# Nanobody edits at an acidic helix of the AKT5 KHA domain

A glutamate midway along an acidic helix lay at the centre of the site on the target, the KHA domain of the probable potassium channel AKT5 from Arabidopsis thaliana. All structures and binding outcomes here were computed predictions, not assay measurements.

Target sequence: VGGVYPARVTISGEASSSGKVVKLPDSLEELIEIGEKKLGFVATKILSREGAEIDDIRIIRDGDFLLLLKVS

Starting nanobody: EVQLVESGGGVVQPGGSLRLSCAASGFTISTSSMSWVRQAPGKGPEWVSSIRAFTGATLYADSVKGRFTISRDNSKNTLYLQMNSLRPEDTALYYCAKENFRTRSFDYSSQGTLVTVSS

The predicted pose of the binder on its target:
Amino acid sequence: VGGVYPARVTISGEASSSGKVVKLPDSLEELIEIGEKKLGFVATKILSREGAEIDDIRIIRDGDFLLLLKVS
Amino acid sequence: EVQLVESGGGVVQPGGSLRLSCAASGFTISTSSMSWVRQAPGKGPEWVSSIRAFTGATLYADSVKGRFTISRDNSKNTLYLQMNSLRPEDTALYYCAKENFRTRSFDYSSQGTLVTVSS
């Protein structure tokens, strides 16, 4: 496996969707901007597939599924 | 200390053009979403345009699409608004603002430069 390459993650606005694969950026702010470009909305929360909130970019791993949601 | 200092306002006839500048200090302009906001006399603030920090995507209010262009020059740490085809209803105090990612609101703004469009 390619141990030094940047992680790749799947992002989606819906838990049931296959989502879109993107390179994991260095910050949550950039991840949200990528989500805006790819998904069409500005997320206010990032969740794991299991529904746990992710508030630190450093806990995200290669291959993770990230649910980006606009929660008011 | 974060500072935003704008310039370029003035009086112009309808159909004319102006370019506003907003020089930033105390932070790197390319690491924050930046916006132009205007406030016409007797009215509340109106969002005009934004540029995203990382993607560089530009966004415009419908009232200015096709006439205004937001840009930045990272080597000068400066935000710009090119305003073309100006109309009397564009008359306002224009200011630039820095978005705080965590609060989703503006945490710093400039004092504003007056743009008057009249014949």

Numbering ran sequentially along each chain, not by an antibody scheme. Initially, the backbone of binder Ala53, Phe54 and Thr55 hydrogen-bonded to that glutamate, target Glu33. Binder Arg52 formed a salt bridge with target Glu36, and binder Phe101 rested on target Leu28, Glu29 and Ile32. Each trial edited the best binder so far, called the reference, and was compared with it.

## 1. Phe54 to Ile

The Phe54 to Ile variant was predicted to bind worse and was dropped. The ring had covered target Glu29, Glu30 and Glu33. The variant could not be placed confidently, so its contacts offered no explanation.

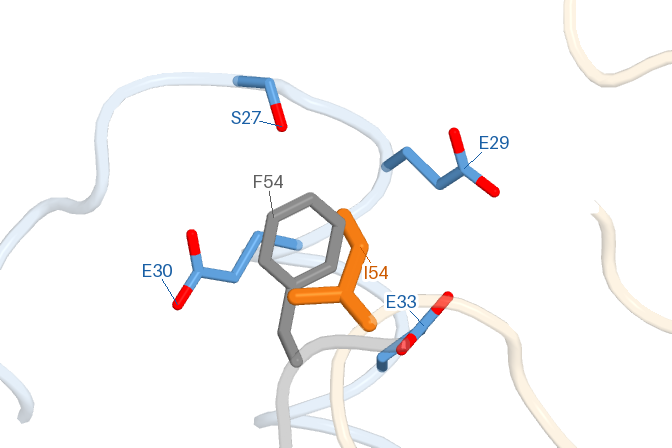
Phe54 to Ile, with the old side chain gray, the new one orange, and target Ser27, Glu29, Glu30 and Glu33 blue. In every panel, a dashed line is a polar contact in that particular model; only those that persist from model to model count as bonds in the text.

## 2. Ala53 to Trp, Phe54 to Tyr

Carrying Ala53 to Trp and Phe54 to Tyr, the binder was essentially unchanged in predicted binding, and the reference stood. Trp53 hydrogen-bonded to target Glu29 and Glu33, while Tyr54 traded target Glu29 for Ile34. Contacts also appeared elsewhere, but the broader footprint brought no advantage.

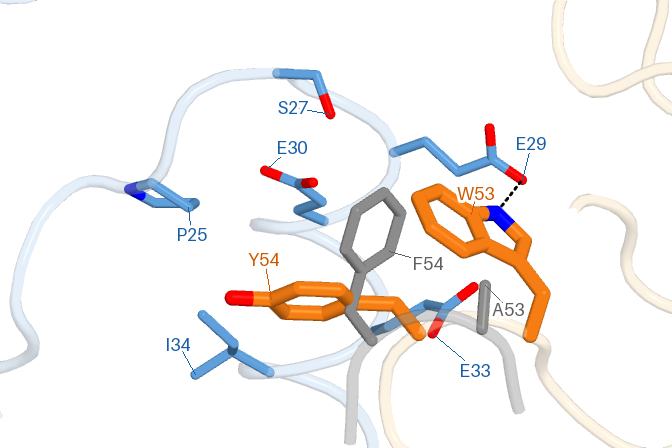
Ala53 to Trp and Phe54 to Tyr, with target Glu29, Glu30, Glu33 and Ile34.

## 3. Thr55 to Asn, Phe101 to Arg

Applied together, Thr55 to Asn and Phe101 to Arg were predicted to be detrimental and were discarded. No reliable pose emerged. Placing a charge against nonpolar target Leu28 and Ile32 may have been costly, as may disturbing the packing on target Glu33.

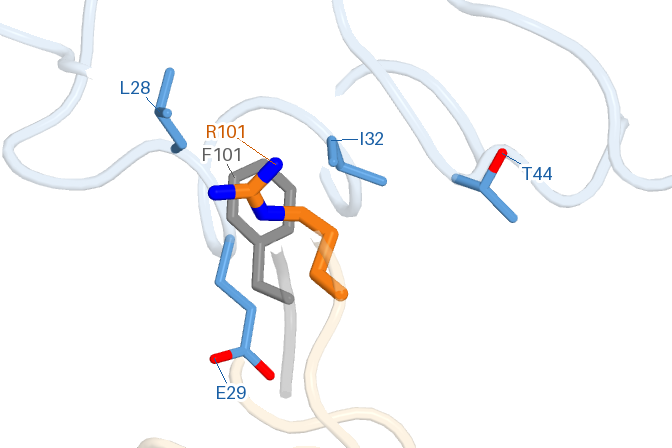
Phe101 to Arg, with target Leu28, Glu29 and Ile32 and the old binder overlaid on the new pose.

## 4. Phe54 to His

The Phe54 to His variant looked neither better nor worse in the model and was not adopted. Histidine preserved the packing on target Glu29, Glu30 and Glu33 and the backbone hydrogen bond, suggesting that a polar ring served equally well.

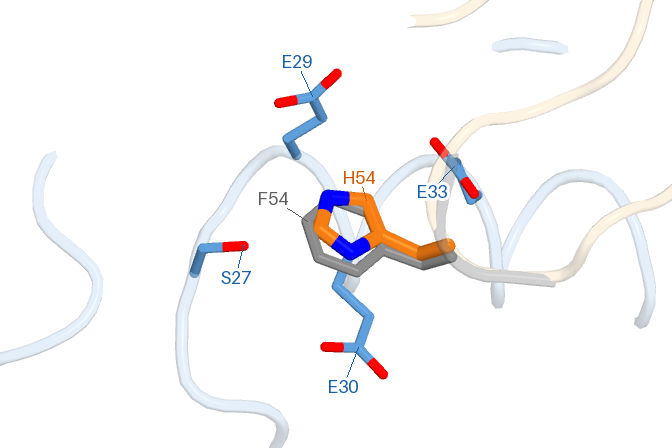
Phe54 to His, with target Glu29, Glu30 and Glu33.

## 5. Phe54 to Ile, Ala57 to Thr

The variant with Phe54 to Ile and Ala57 to Thr was predicted to bind better and became the reference. Ile54 kept the ring's contacts, and Thr57 reached target Lys37, whereas alanine had lacked a steady partner. Binder Trp47 met target Val42, and binder Thr55 added a hydrogen bond to target Glu33. Since Ile54 alone had fared worse, threonine made the difference here, perhaps by settling the loop.

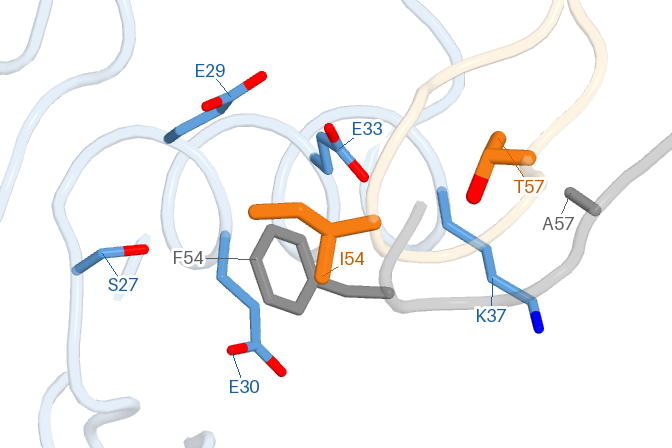
Phe54 to Ile and Ala57 to Thr, with target Glu29, Glu30, Glu33 and Lys37.

## 6. Ser32 to Ala, Thr57 to Ala

Carrying Ser32 to Ala and Thr57 to Ala, the binder was severely impaired in predicted binding and was rejected. Its placement was uncertain. Binder Ser32 had made no lasting contact, so removing the threonine beside target Lys37 seemed the likelier cause, consistent with trial 1.

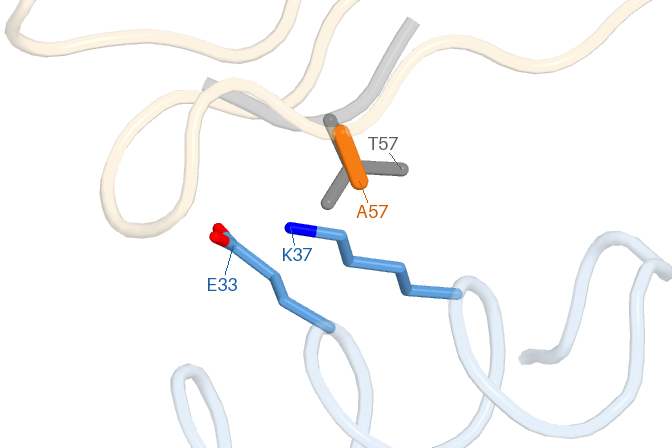
Thr57 to Ala, with target Glu33 and Lys37.

## 7. Gly56 to Lys, Leu59 to Asn

Applied to the reference, Gly56 to Lys and Leu59 to Asn were predicted to be highly detrimental and were dropped. Glycine had grazed target Glu33, and leucine had lain against target Glu36 and Val42. Without a dependable pose, loop crowding and lost nonpolar packing both remained plausible.

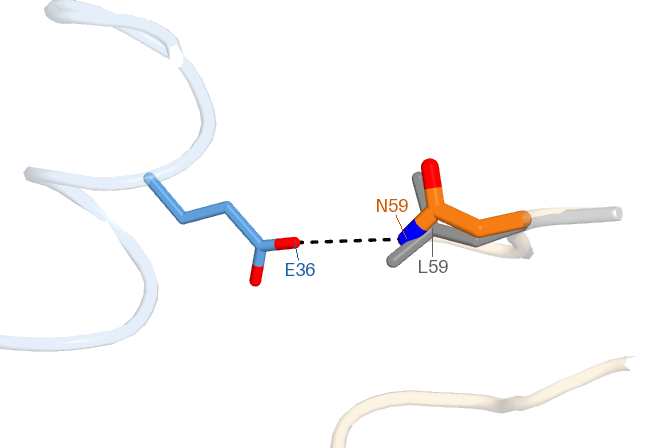
Leu59 to Asn, with target Glu36 and the old binder overlaid on the new pose.

## 8. Arg52 to Tyr

The Arg52 to Tyr variant looked like a far worse binder in the model and was discarded. Arginine had leaned on target Glu33 and paired with target Glu36. Neutral tyrosine could not supply that salt bridge, which may explain why no convincing pose formed.

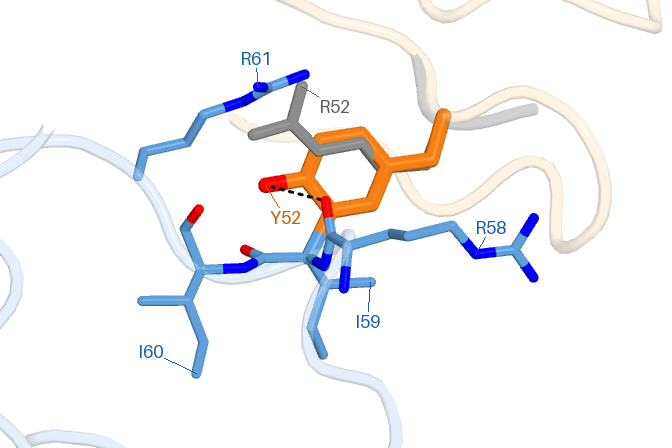
Arg52 to Tyr, with target Arg58, Ile59, Ile60 and Arg61 and the old binder overlaid on the new pose.

## 9. Ile54 to Ala

The Ile54 to Ala variant was predicted to bind far worse and was dropped. It could not be positioned reliably. A methyl group was probably too small to replace isoleucine's packing across target Glu29, Glu30 and Glu33.

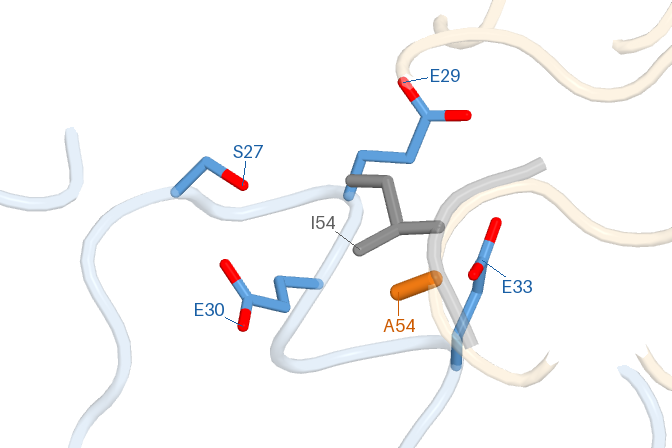
Ile54 to Ala, with target Glu29, Glu30 and Glu33.

## 10. Leu59 to Gln, Phe101 to Tyr

Carrying Leu59 to Gln and Phe101 to Tyr, the binder was greatly impaired in computed binding and was rejected. Its pose was unresolved. Both edits added polarity where the binder had met nonpolar side chains, target Val42 and Ile32 respectively, so either could have been responsible.

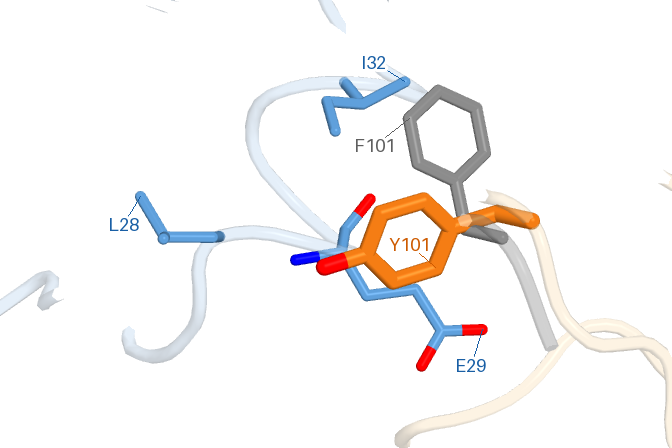
Phe101 to Tyr, with target Leu28, Glu29 and Ile32 and the old binder overlaid on the new pose.

## 11. Ser32 to Ala, Arg102 to Glu

Applied together, Ser32 to Ala and Arg102 to Glu were predicted to be slightly beneficial, and both entered the reference. Neither position touched the target steadily before or after, so contacts did not explain the gain.

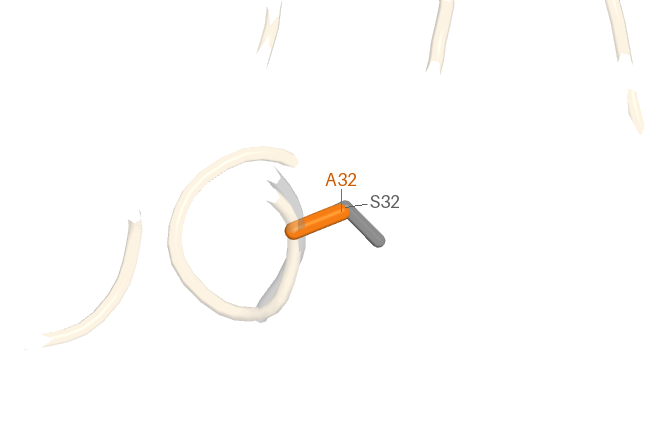
Ser32 to Ala, with no target residue near enough to draw.

## 12. Thr57 to Glu, Arg104 to Asp

The variant with Thr57 to Glu and Arg104 to Asp looked far weaker in the model and was discarded. Threonine had contacted target Lys37, and arginine had hydrogen-bonded to the backbone of target Thr44. No trustworthy pose remained, possibly because those contacts were disrupted or the acidic site repelled the added negative charge.

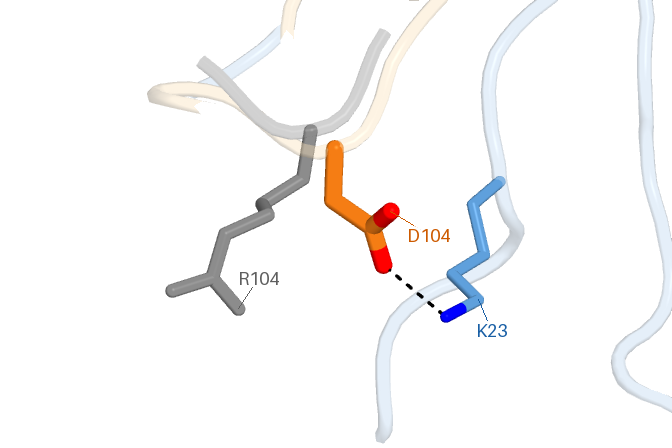
Arg104 to Asp, with target Lys23 and the old binder overlaid on the new pose.

## 13. Gly56 to Asp, Thr57 to Ala

The variant with Gly56 to Asp and Thr57 to Ala was predicted to bind worse and was dropped. Ala57 still reached target Lys37, but Asp56 lost glycine's light contact with target Glu33. A carboxylate near that glutamate may have been unfavorable, although it was not tested alone.

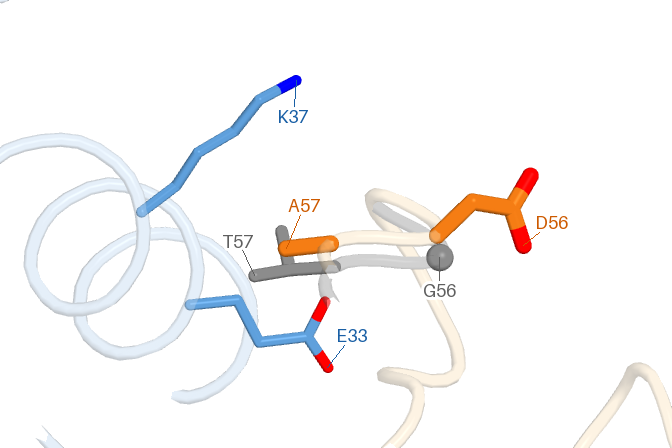
Gly56 to Asp and Thr57 to Ala, with target Glu33 and Lys37.

## 14. Ala53 to Arg

Carrying Ala53 to Arg, the binder improved in predicted binding and became the reference. Position 53 exchanged its backbone hydrogen bond to target Glu33 for packing and a salt bridge with target Glu29. The long, positive side chain apparently complemented another of the helix's acids.

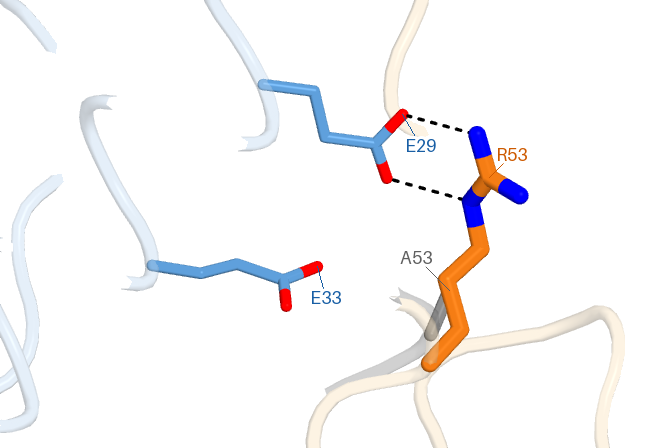
Ala53 to Arg, with target Glu29 and Glu33.

## 15. Thr31 to Ser

Applied to this binder, Thr31 to Ser was predicted to be neutral and was not retained. Neither side chain engaged the target consistently, so the lost methyl group probably mattered little.

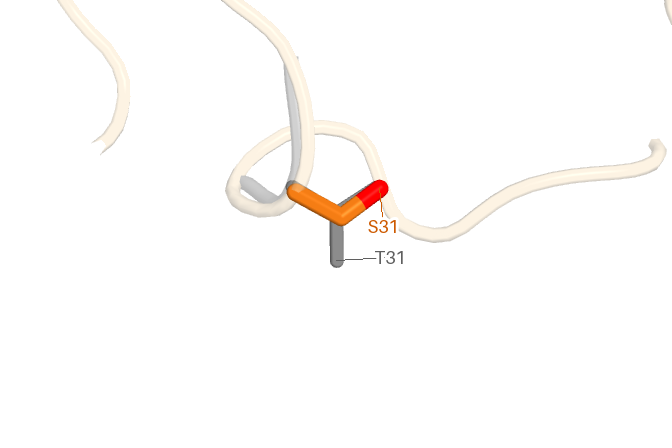
Thr31 to Ser, with no target residue near enough to draw.

## 16. Thr57 to Ala

The Thr57 to Ala variant looked about equal to the reference in the model, and threonine stayed. Alanine maintained the contact with target Lys37. Threonine's earlier benefit thus seemed to depend on context, perhaps fading once binder Arg53 helped anchor the loop.

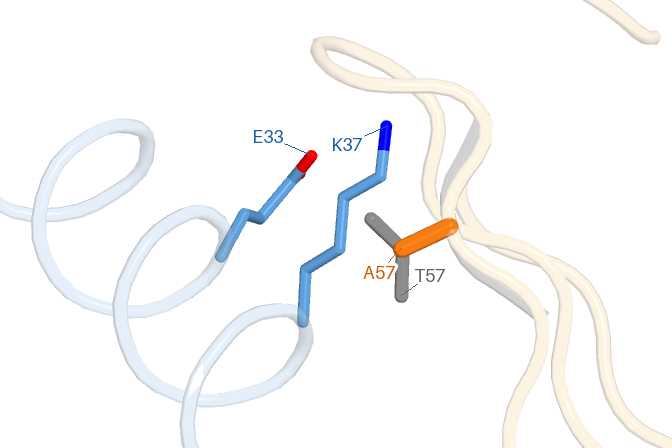
Thr57 to Ala, with target Glu33 and Lys37.

## 17. Arg53 to Ser, Ile54 to Phe

The variant with Arg53 to Ser and Ile54 to Phe was predicted to bind worse and was dropped. Ser53 regained the backbone bond to target Glu33, and Phe54 matched isoleucine's contacts. The lost salt bridge to target Glu29 was a plausible cause, although binder Trp47, Thr55 and Thr57 also lost contacts.

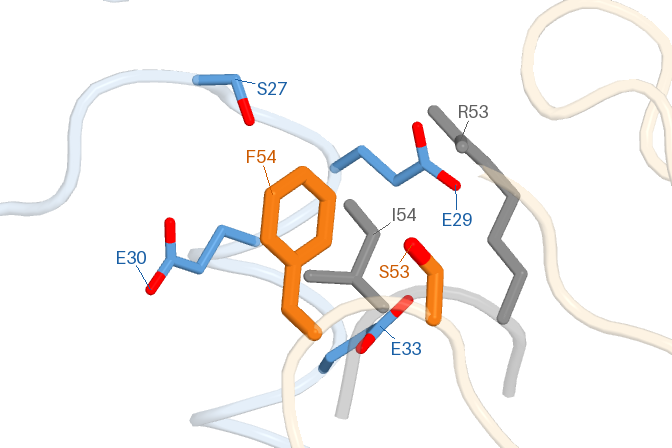
Arg53 to Ser and Ile54 to Phe, with target Glu29, Glu30 and Glu33.

## 18. Thr55 to His, Thr57 to Trp

Carrying Thr55 to His and Thr57 to Trp, the binder was slightly impaired in predicted binding and was set aside. His55 added a hydrogen bond to target Glu30, and Trp57 spread beyond target Lys37 onto Glu33 and Ile34. Binder Arg53, however, lost its packing against target Glu29, possibly offsetting these additions.

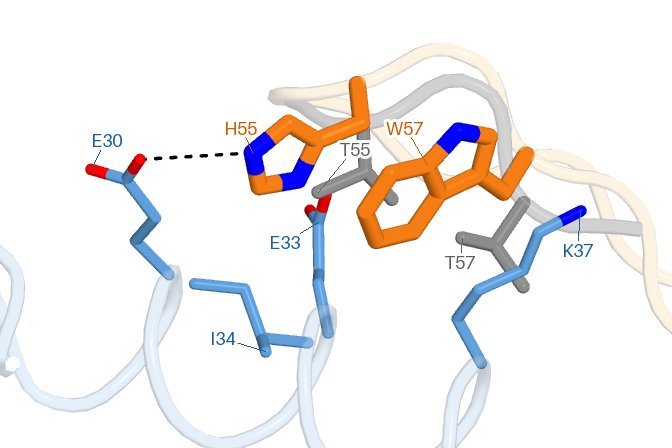
Thr55 to His and Thr57 to Trp, with target Glu30, Glu33, Ile34 and Lys37.

## 19. Arg53 to Ala, Ile54 to Phe

Applied together, Arg53 to Ala and Ile54 to Phe were predicted to be highly detrimental and were rejected. As in trial 17, the salt bridge to target Glu29 gave way to a backbone bond to target Glu33, and binder Trp47, Thr55 and Thr57 lost contacts. The contacts did not explain why alanine fared worse than serine.

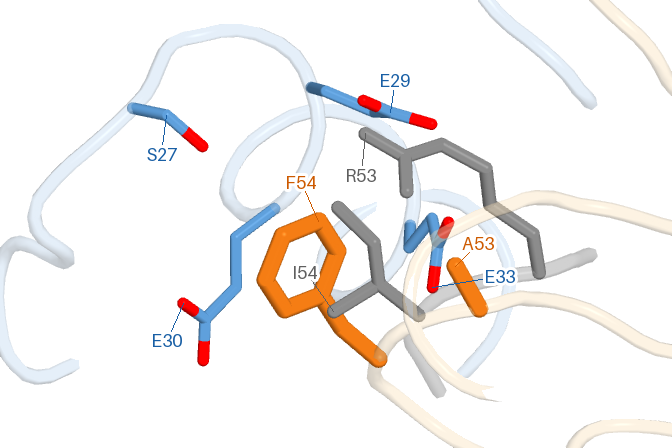
Arg53 to Ala and Ile54 to Phe, with target Glu29, Glu30 and Glu33.

## The resulting design and the target's preferences

The best design came from trial 14 and carried Ser32 to Ala, Ala53 to Arg, Phe54 to Ile, Ala57 to Thr and Arg102 to Glu. It was predicted to bind far better than the start, with moderate confidence in its interface.

Final nanobody: EVQLVESGGGVVQPGGSLRLSCAASGFTISTASMSWVRQAPGKGPEWVSSIRRITGTTLYADSVKGRFTISRDNSKNTLYLQMNSLRPEDTALYYCAKENFETRSFDYSSQGTLVTVSS

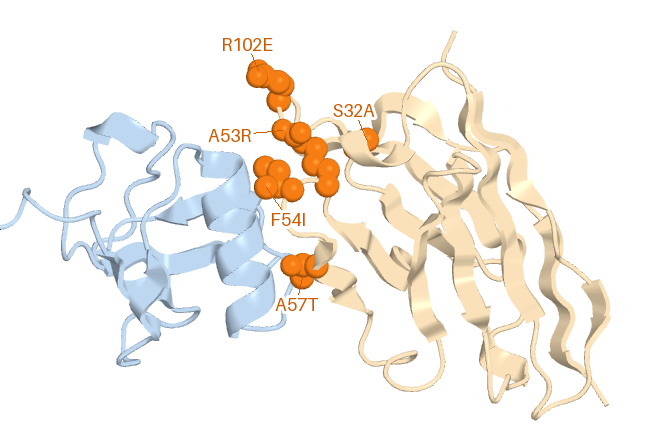
The final complex, with the target pale blue, the binder pale orange and side chains differing from the start as orange spheres.

The predictions favored arginines at binder positions 52 and 53, paired with target Glu36 and Glu29. Between those acids, target Glu33 was held by the backbone of binder residues 54 and 55 and by the Thr55 side chain. Position 54 suited a substantial side chain, either a ring or, in the later designs, isoleucine. A small residue sufficed at 57, beside target Lys37.

Around this loop, the favored binder kept nonpolar Trp47 and Leu59 on target Val42, Phe101 on target Ile32, and Arg104 at the backbone of target Thr44, although none was edited alone. The predictions argued most directly against tyrosine at binder position 52 and alanine at 54. Paired edits also cautioned against removing Arg53, adding acids at 56, 57 or 104, and making 59 or 101 more polar. Larger aromatic residues in the loop added contacts without improving predicted binding.